Designing a minibinder against an Mrr domain protein

The binder covers an exposed β-strand of the target, the loops at either end and a neighbouring helical patch. The target is a restriction endonuclease type IV Mrr domain-containing protein, and the binder has 91 residues. All structures and outcomes here are computed predictions, and real binding may differ.

Target sequence: MMVDVRAKGATAETKIRNELRLATGLKWERTPGSGALDEKHGLKGDLYIPNEKNIFCVECKHYADDHFTSTLLTSKNPQIIDWWQQAIRQGKQVGRKPLLLFKHDRSKVFAAYEDMPDNDYRFVFLNLLGYNFYISLMSEWLKFENPKFIE

Starting binder: RHRLLYDKPFVVETSDGVILPFRLSLIENEDTGSLRLVLEITKTDPDGEEDELIIYIPIPRSSSDSEEELKEAFEELAEELIEFAEEIAER

A model of the two together, with the target as the first chain:
Amino acid sequence: MMVDVRAKGATAETKIRNELRLATGLKWERTPGSGALDEKHGLKGDLYIPNEKNIFCVECKHYADDHFTSTLLTSKNPQIIDWWQQAIRQGKQVGRKPLLLFKHDRSKVFAAYEDMPDNDYRFVFLNLLGYNFYISLMSEWLKFENPKFIE
Amino acid sequence: RHRLLYDKPFVVETSDGVILPFRLSLIENEDTGSLRLVLEITKTDPDGEEDELIIYIPIPRSSSDSEEELKEAFEELAEELIEFAEEIAER
């Protein structure tokens, strides 16, 4: 009996969580879906570390757009800006820094974050529509910057 | 901390007539001696605010490179990038 592999595409958050666990050694978990629970327990975003004071509010995005192009400077409404706005908004609701993790179906995970990298790896700075932030592969950001996730 | 070694500004016009200034720079990290290429693309909106895309690419440094050899390599790379950028803009 063949398994329908399409049904597994909805696990992108779990894949990102597992990569974070492996890279950081921390017990990342998916955020429970209750909105009321979110505010009272400081739970926003898609991923968190239970029983710790989290520094980041983590938003995950997955898309299957094989035609995603880098028309960032010519587009009036780039999708990455919408995602970054959501990450900022959710972080403000719980007093945490935004962290946006995103990928398409077969890509590596990218990270978007506020602080300029201090080390020599490939990264991009965007200053668009009043927002500024950095993007790189999540794996390189974790490896070279070794960010602090827990207060 | 960072030292600008060389740069080369150039302009690319898109097929719909948008003029995009580019700047390619070779930058040295004075603390480590490592090199990176920096490609800046800017656009000024009608309100006078700038949109920017800046790509940082580390490059390897040969222990035998003189400043003259670095400049020649940079100029050759810049010419290739200009041709590539112009080809993309024509699409």
């Amino acid at each position: 009996m063949m398994v329908d592999v399409r049904a597994k595409g909805a696990t992108a958050e779990t894949k990102i969580r597992n990569e974070l666990r492996l890279a950081t050694g921390l017990k990342w978990e998916r955020t429970p879906g209750s909105g009321a629970l979110d505010e009272k327990h400081g739970l926003k975003g898609d991923l968190y570390i239970p029983n710790e004071k989290n520094i980041f509010c983590v938003e995950c995005k997955h898309y299957a757009d094989d035609h995603f192009t880098s028309t960032l400077l010519t587009s009036k409404n780039p999708q990455i800006i919408d995602w970054w706005q959501q990450a900022i908004r959710q972080g403000k609701q719980v007093g945490r820094k935004p962290l946006l993790l995103f990928k398409h179906d077969r890509s590596k995970v990218f990270a978007a974050y506020e602080d300029m990298p201090d080390n020599d790896y490939r990264f991009v700075f965007l200053n668009l529509l009043g927002y500024n932030f950095y993007i790189s592969l999540m794996s390189e950001w974790l490896k070279f910057e070794n960010p602090k996730f827990i207060e | 901390r960072h030292r600008l070694l060389y740069d080369k500004p150039f302009v690319v016009e898109t097929s719909d007539g948008v003029i995009l200034p580019f700047r390619l720079s070779l930058i040295e990290n004075e603390d480590t001696g490592s090199l990176r290429l920096v490609l800046e693309i800017t656009k000024t909106d009608p309100d006078g605010e700038e949109d920017e895309l800046i790509i940082y690419i580390p490059i390897p440094r040969s222990s035998s490179d003189s400043e003259e050899e670095l400049k020649e390599a940079f100029e050759e790379l810049a010419e290739e990038l200009i041709e590539f950028a112009e080809e993309i803009a024509e699409r």

At the start, the binder's fourth strand pairs with target residues F123 to N127 through backbone hydrogen bonds. Binder S34 and R36 engage the target's D120, while binder I41 and L53 meet its helical L73. Each trial makes swaps in the template, the best binder so far, and is compared with it.

What does K43T+E52W do?

Result: Predicted affinity decreases. In the binder's third strand, threonine loses the lysine's hydrogen bond to the backbone of target L73. Tryptophan keeps the strand pairing with target N127 and adds contact with F125, which apparently does not compensate.

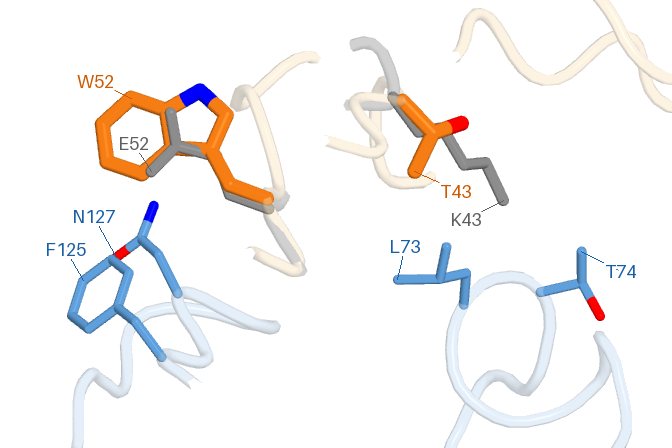
K43T+E52W near target L73, F125 and N127, with old side chains gray, new ones orange and target residues blue. In every panel, a dashed line is a polar contact in that particular model; the text goes by what most predictions agree on, which may be fewer bonds.

How does the binder fare with L53E+Y56H?

Result: It ranks far lower, and no reliable binding arrangement emerges. L53 had nestled against target L73, V124 and L126, and Y56 against M116 and F123. A charge among those greasy side chains is probably costly, though the histidine may contribute.

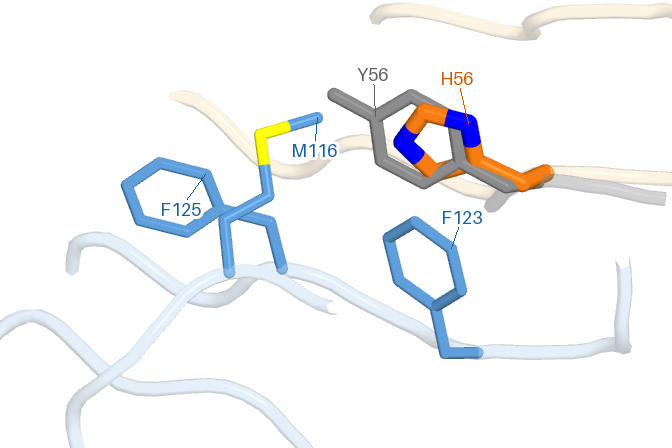
Y56H laid onto the template's pose, near target M116, F123 and F125.

What happens with D51V+E52F?

Result: Predicted affinity drops sharply, leaving the binder's placement uncertain. D51 had touched target L128 and hydrogen-bonded to the backbone of L129, while E52 paired with N127. This end of the strand may need polar side chains.

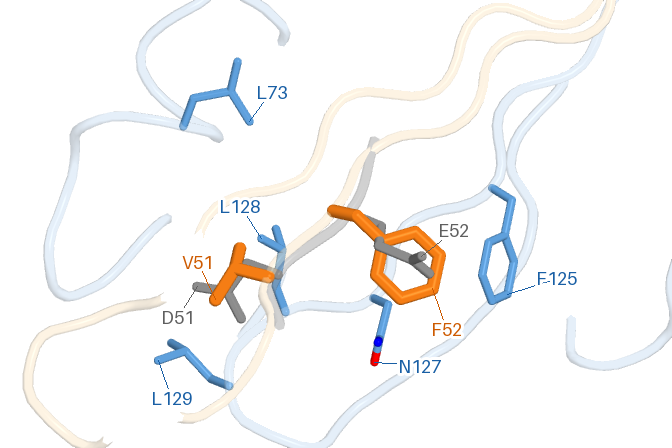
D51V+E52F beside target F125, N127, L128 and L129.

What comes of E52Q+L53V?

Result: Predicted affinity increases, and this becomes the template. Glutamine removes a charge and keeps the backbone bond to target N127. Valine still meets target L73 and L126 but no longer V124. Since these residues gain no contacts, the benefit may come from valine's preference for strands or from the lost charge.

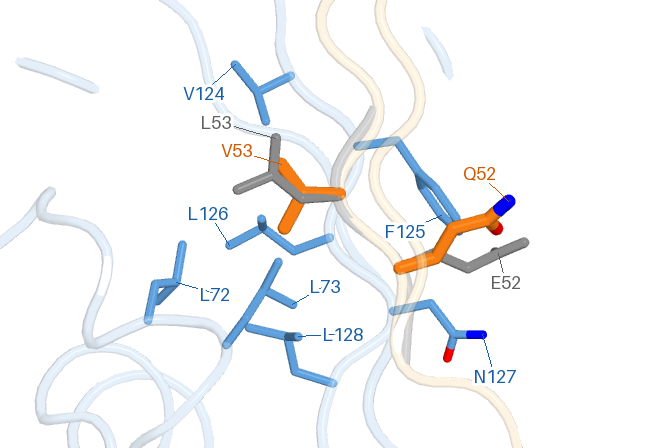
E52Q+L53V with target L73, V124, L126 and N127.

How does N29R+I57E compare?

Result: It ranks higher, and both swaps carry forward. In the binder's second strand, N29 only grazed target D120; arginine forms a salt bridge with it and hydrogen-bonds to the backbone of D118. Glutamate keeps the isoleucine's contact with target R122 and adds a salt bridge. Binder R36 also reaches the backbone of target N119. Matching charges plausibly explain the gain.

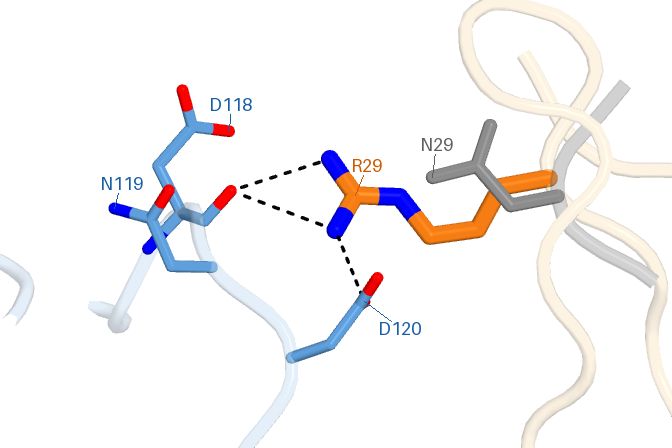
N29R beside target D118, N119 and D120.

What is the effect of Y56V+L81A?

Result: Predicted affinity rises, making this the new template. Valine retains the tyrosine's backbone bond and side-chain contact with target F123. Position 81, in the binder's helix, makes no lasting target contact before or after. Yet binder I88 now meets target L73, and binder R91 hydrogen-bonds to target H67. The helix may settle differently, though neither swap can be credited alone.

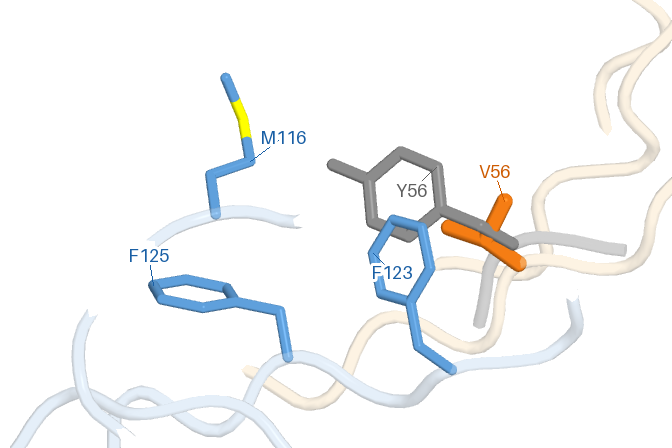
Y56V near target M116, F123 and F125.

Where does D45F+I54V leave the design?

Result: It ranks about the same, so the template stays. Phenylalanine reaches target K76, whereas the aspartate had no stable partner. Valine preserves both backbone pairing and side-chain contact with target F125. Binder R91 loses its bond to target H67, with no evident net cost.

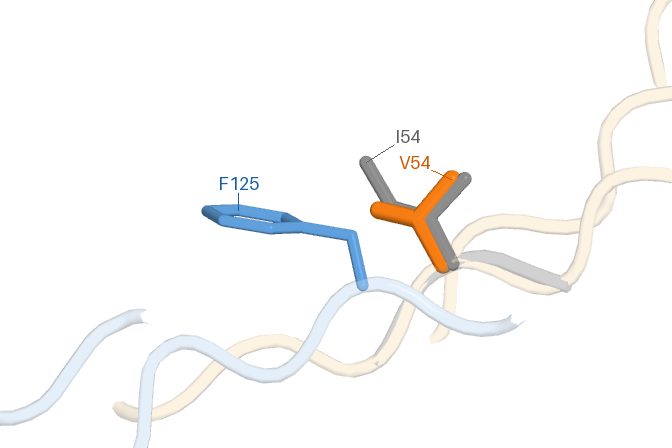
I54V against target F125.

What does I41A+R91Y change?

Result: Predicted affinity is essentially unchanged, and the swaps are not kept. Alanine largely lets go of target L73, but binder F22 now touches it, perhaps compensating. At the binder's C-terminus, tyrosine rests against target H67 and S70 as arginine did, without the hydrogen bond.

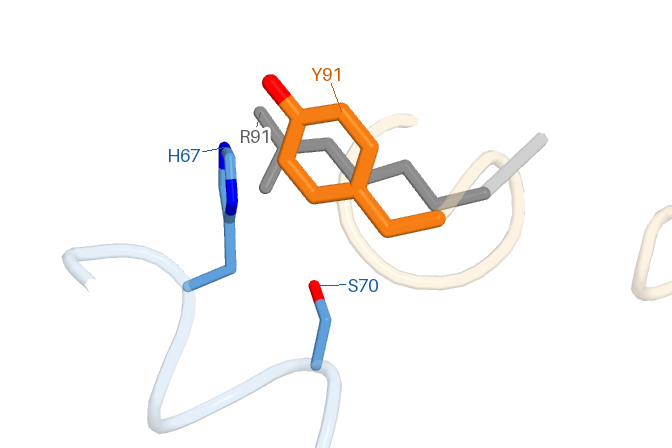
R91Y beside target H67 and S70.

How does V56I+P58Y turn out?

Result: The design ranks much lower. Isoleucine keeps the valine's interactions with target F123. Proline had fitted against target D120, Y121 and R122, but tyrosine meets only D120, and binder R29 loses its bond to target D118. That points to position 58 as the likelier cause.

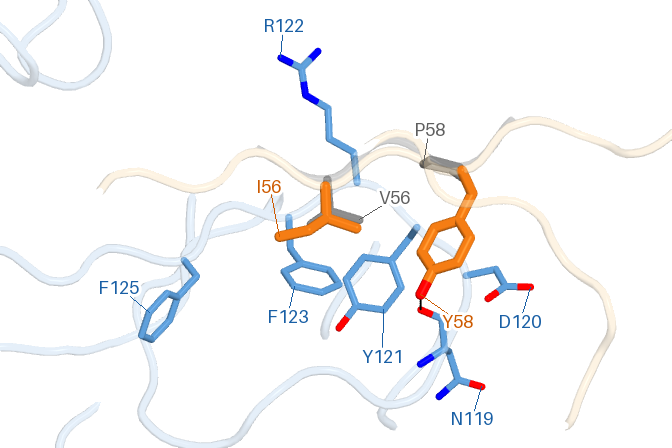
V56I+P58Y along target D120 to F123.

What follows from E49P+Q52G?

Result: Predicted affinity decreases. Position 49 only brushes target G130 either way, and glycine still pairs with target N127. The bond from binder R91 to target H67 disappears, but the contacts explain little. Flexible glycine and proline, which lacks a backbone NH, may both destabilize the binder's strand.

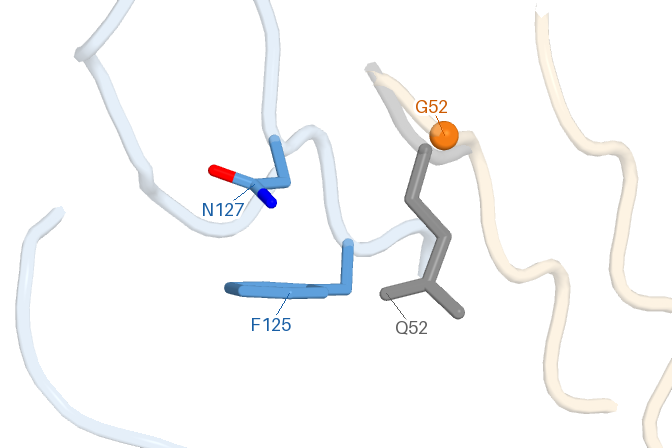
Q52G near target F125 and N127.

How does the design respond to E57K+P58A?

Result: Predicted affinity falls steeply. Lysine gives up the glutamate's salt bridge and hardly reaches target R122, whose positive charge it shares. Alanine keeps contact with target D120 but loses Y121 and R122. Both swaps probably loosen this end of the interface.

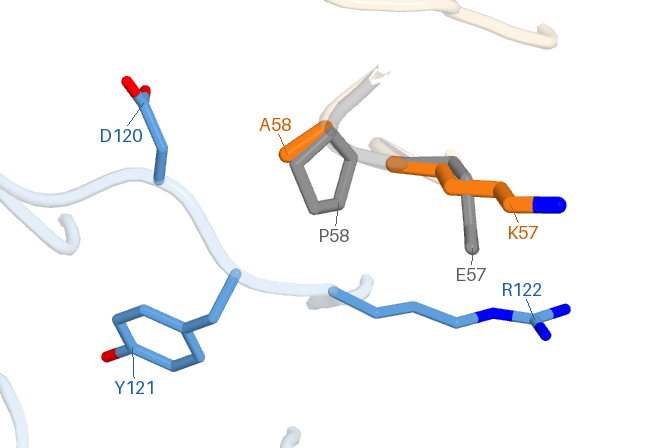
E57K+P58A beside target D120, Y121 and R122.

What about I41V+I88L?

Result: The ranking holds roughly level, and the template is retained. Valine still touches target L73, while leucine in the binder's helix shifts from L73 to target S70. This patch seems tolerant of modest changes in hydrophobic shape.

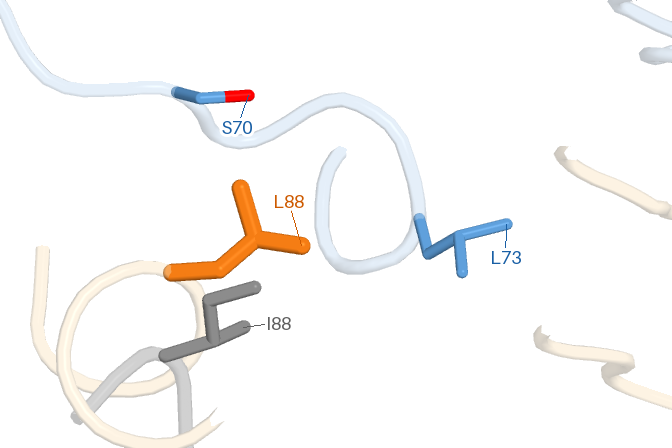
I88L near target S70 and L73.

What does R29Y+T32I bring?

Result: The variant ranks lower. Tyrosine makes no persistent target contact, forfeiting the arginine's salt bridge to D120 and hydrogen bond to D118. Loop position 32 only skims target D120 with either side chain, so the missing arginine is the likelier explanation.

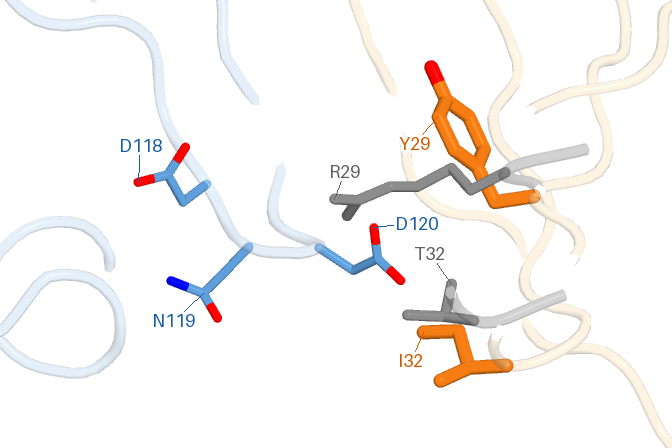
R29Y+T32I near target D118, N119 and D120.

What is the outcome of V56E+P58K?

Result: Predicted affinity decreases greatly, and the complex cannot be modelled with confidence. The swaps introduce charges where valine lay against target F123 and proline against D120, Y121 and R122. Both sites may prefer nonpolar side chains.

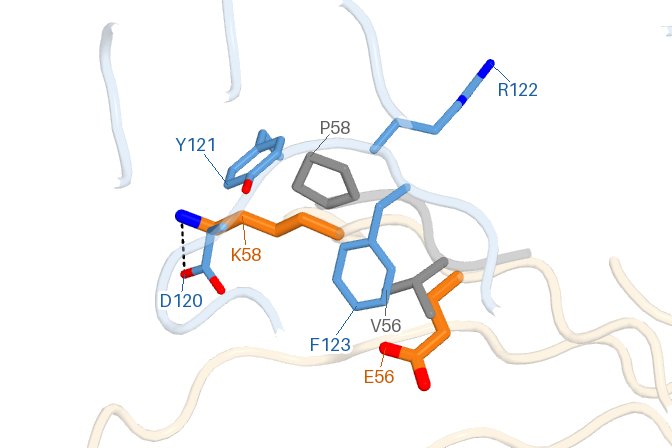
V56E+P58K with target D120 to F123.

How does I54L+I88L perform?

Result: Predicted affinity stays about level, so the template stands. L54 keeps the isoleucine's backbone bond and contact with target F125. L88 stays against target L73 and adds T69. Binder R91 again loses its bond to target H67, suggesting that the bond is dispensable.

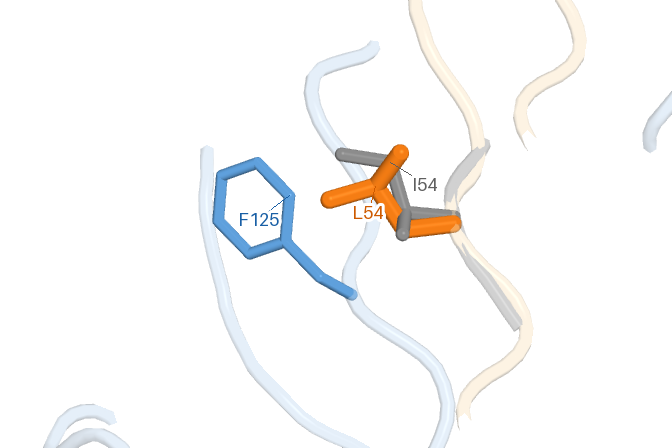
I54L against target F125.

What happens with S34D+P58R?

Result: It ranks far lower. In the binder's third strand, serine's hydrogen bond to target D120 gives way to a like charge close by. Arginine forms a salt bridge with D120 but loses the proline's contacts with target Y121 and R122. Repulsion and poorer fit probably outweigh the new bridge.

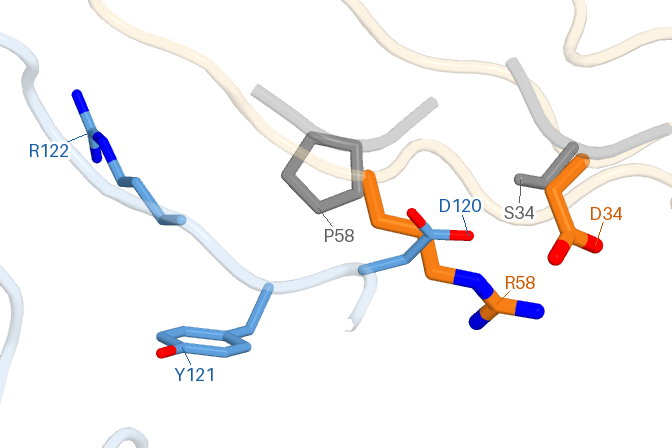
S34D+P58R beside target D120, Y121 and R122.

The best design overall carries N29R+E52Q+L53V+Y56V+I57E+L81A. It ranks far higher than the starting binder, and its interface is predicted with confidence.

Final binder: RHRLLYDKPFVVETSDGVILPFRLSLIEREDTGSLRLVLEITKTDPDGEEDQVIIVEPIPRSSSDSEEELKEAFEELAEEAIEFAEEIAER

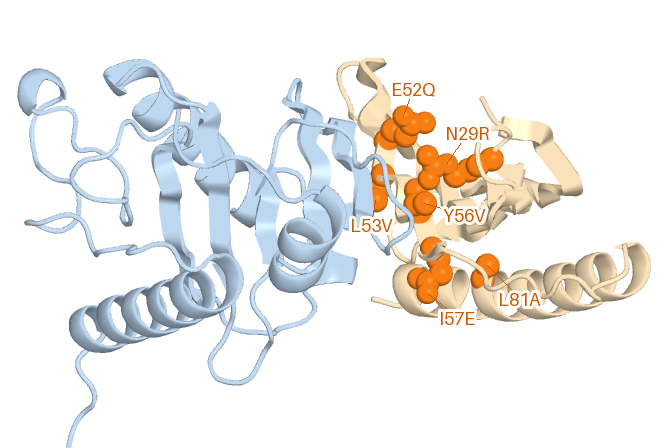
The whole final complex, with the target pale blue, the binder pale orange and side chains that differ from the start as orange spheres.

What does this target want from a binder?

The predictions favor a strand that pairs with target F123, F125 and N127 through binder positions 56, 54 and 52. Compact hydrophobic side chains suit positions 53 to 56, with valine at 53 and 56, and isoleucine, valine or leucine at 54. Polar D51 and Q52 suit the start of the strand. Binder positions 41 and 88 cover target L73 and accept some variation, as does 91 beside H67.

The target's charged loop is best met by binder R29, S34 and R36 around D120, and by E57 opposite R122. Proline is favored at binder position 58, since every variant replacing it ranks far lower.

Because the swaps come in pairs, individual blame is an inference. Still, the predictions argue against charges at binder positions 53 and 56, aromatics or glycine at 52, shortening K43, and like charges facing target D120 or R122.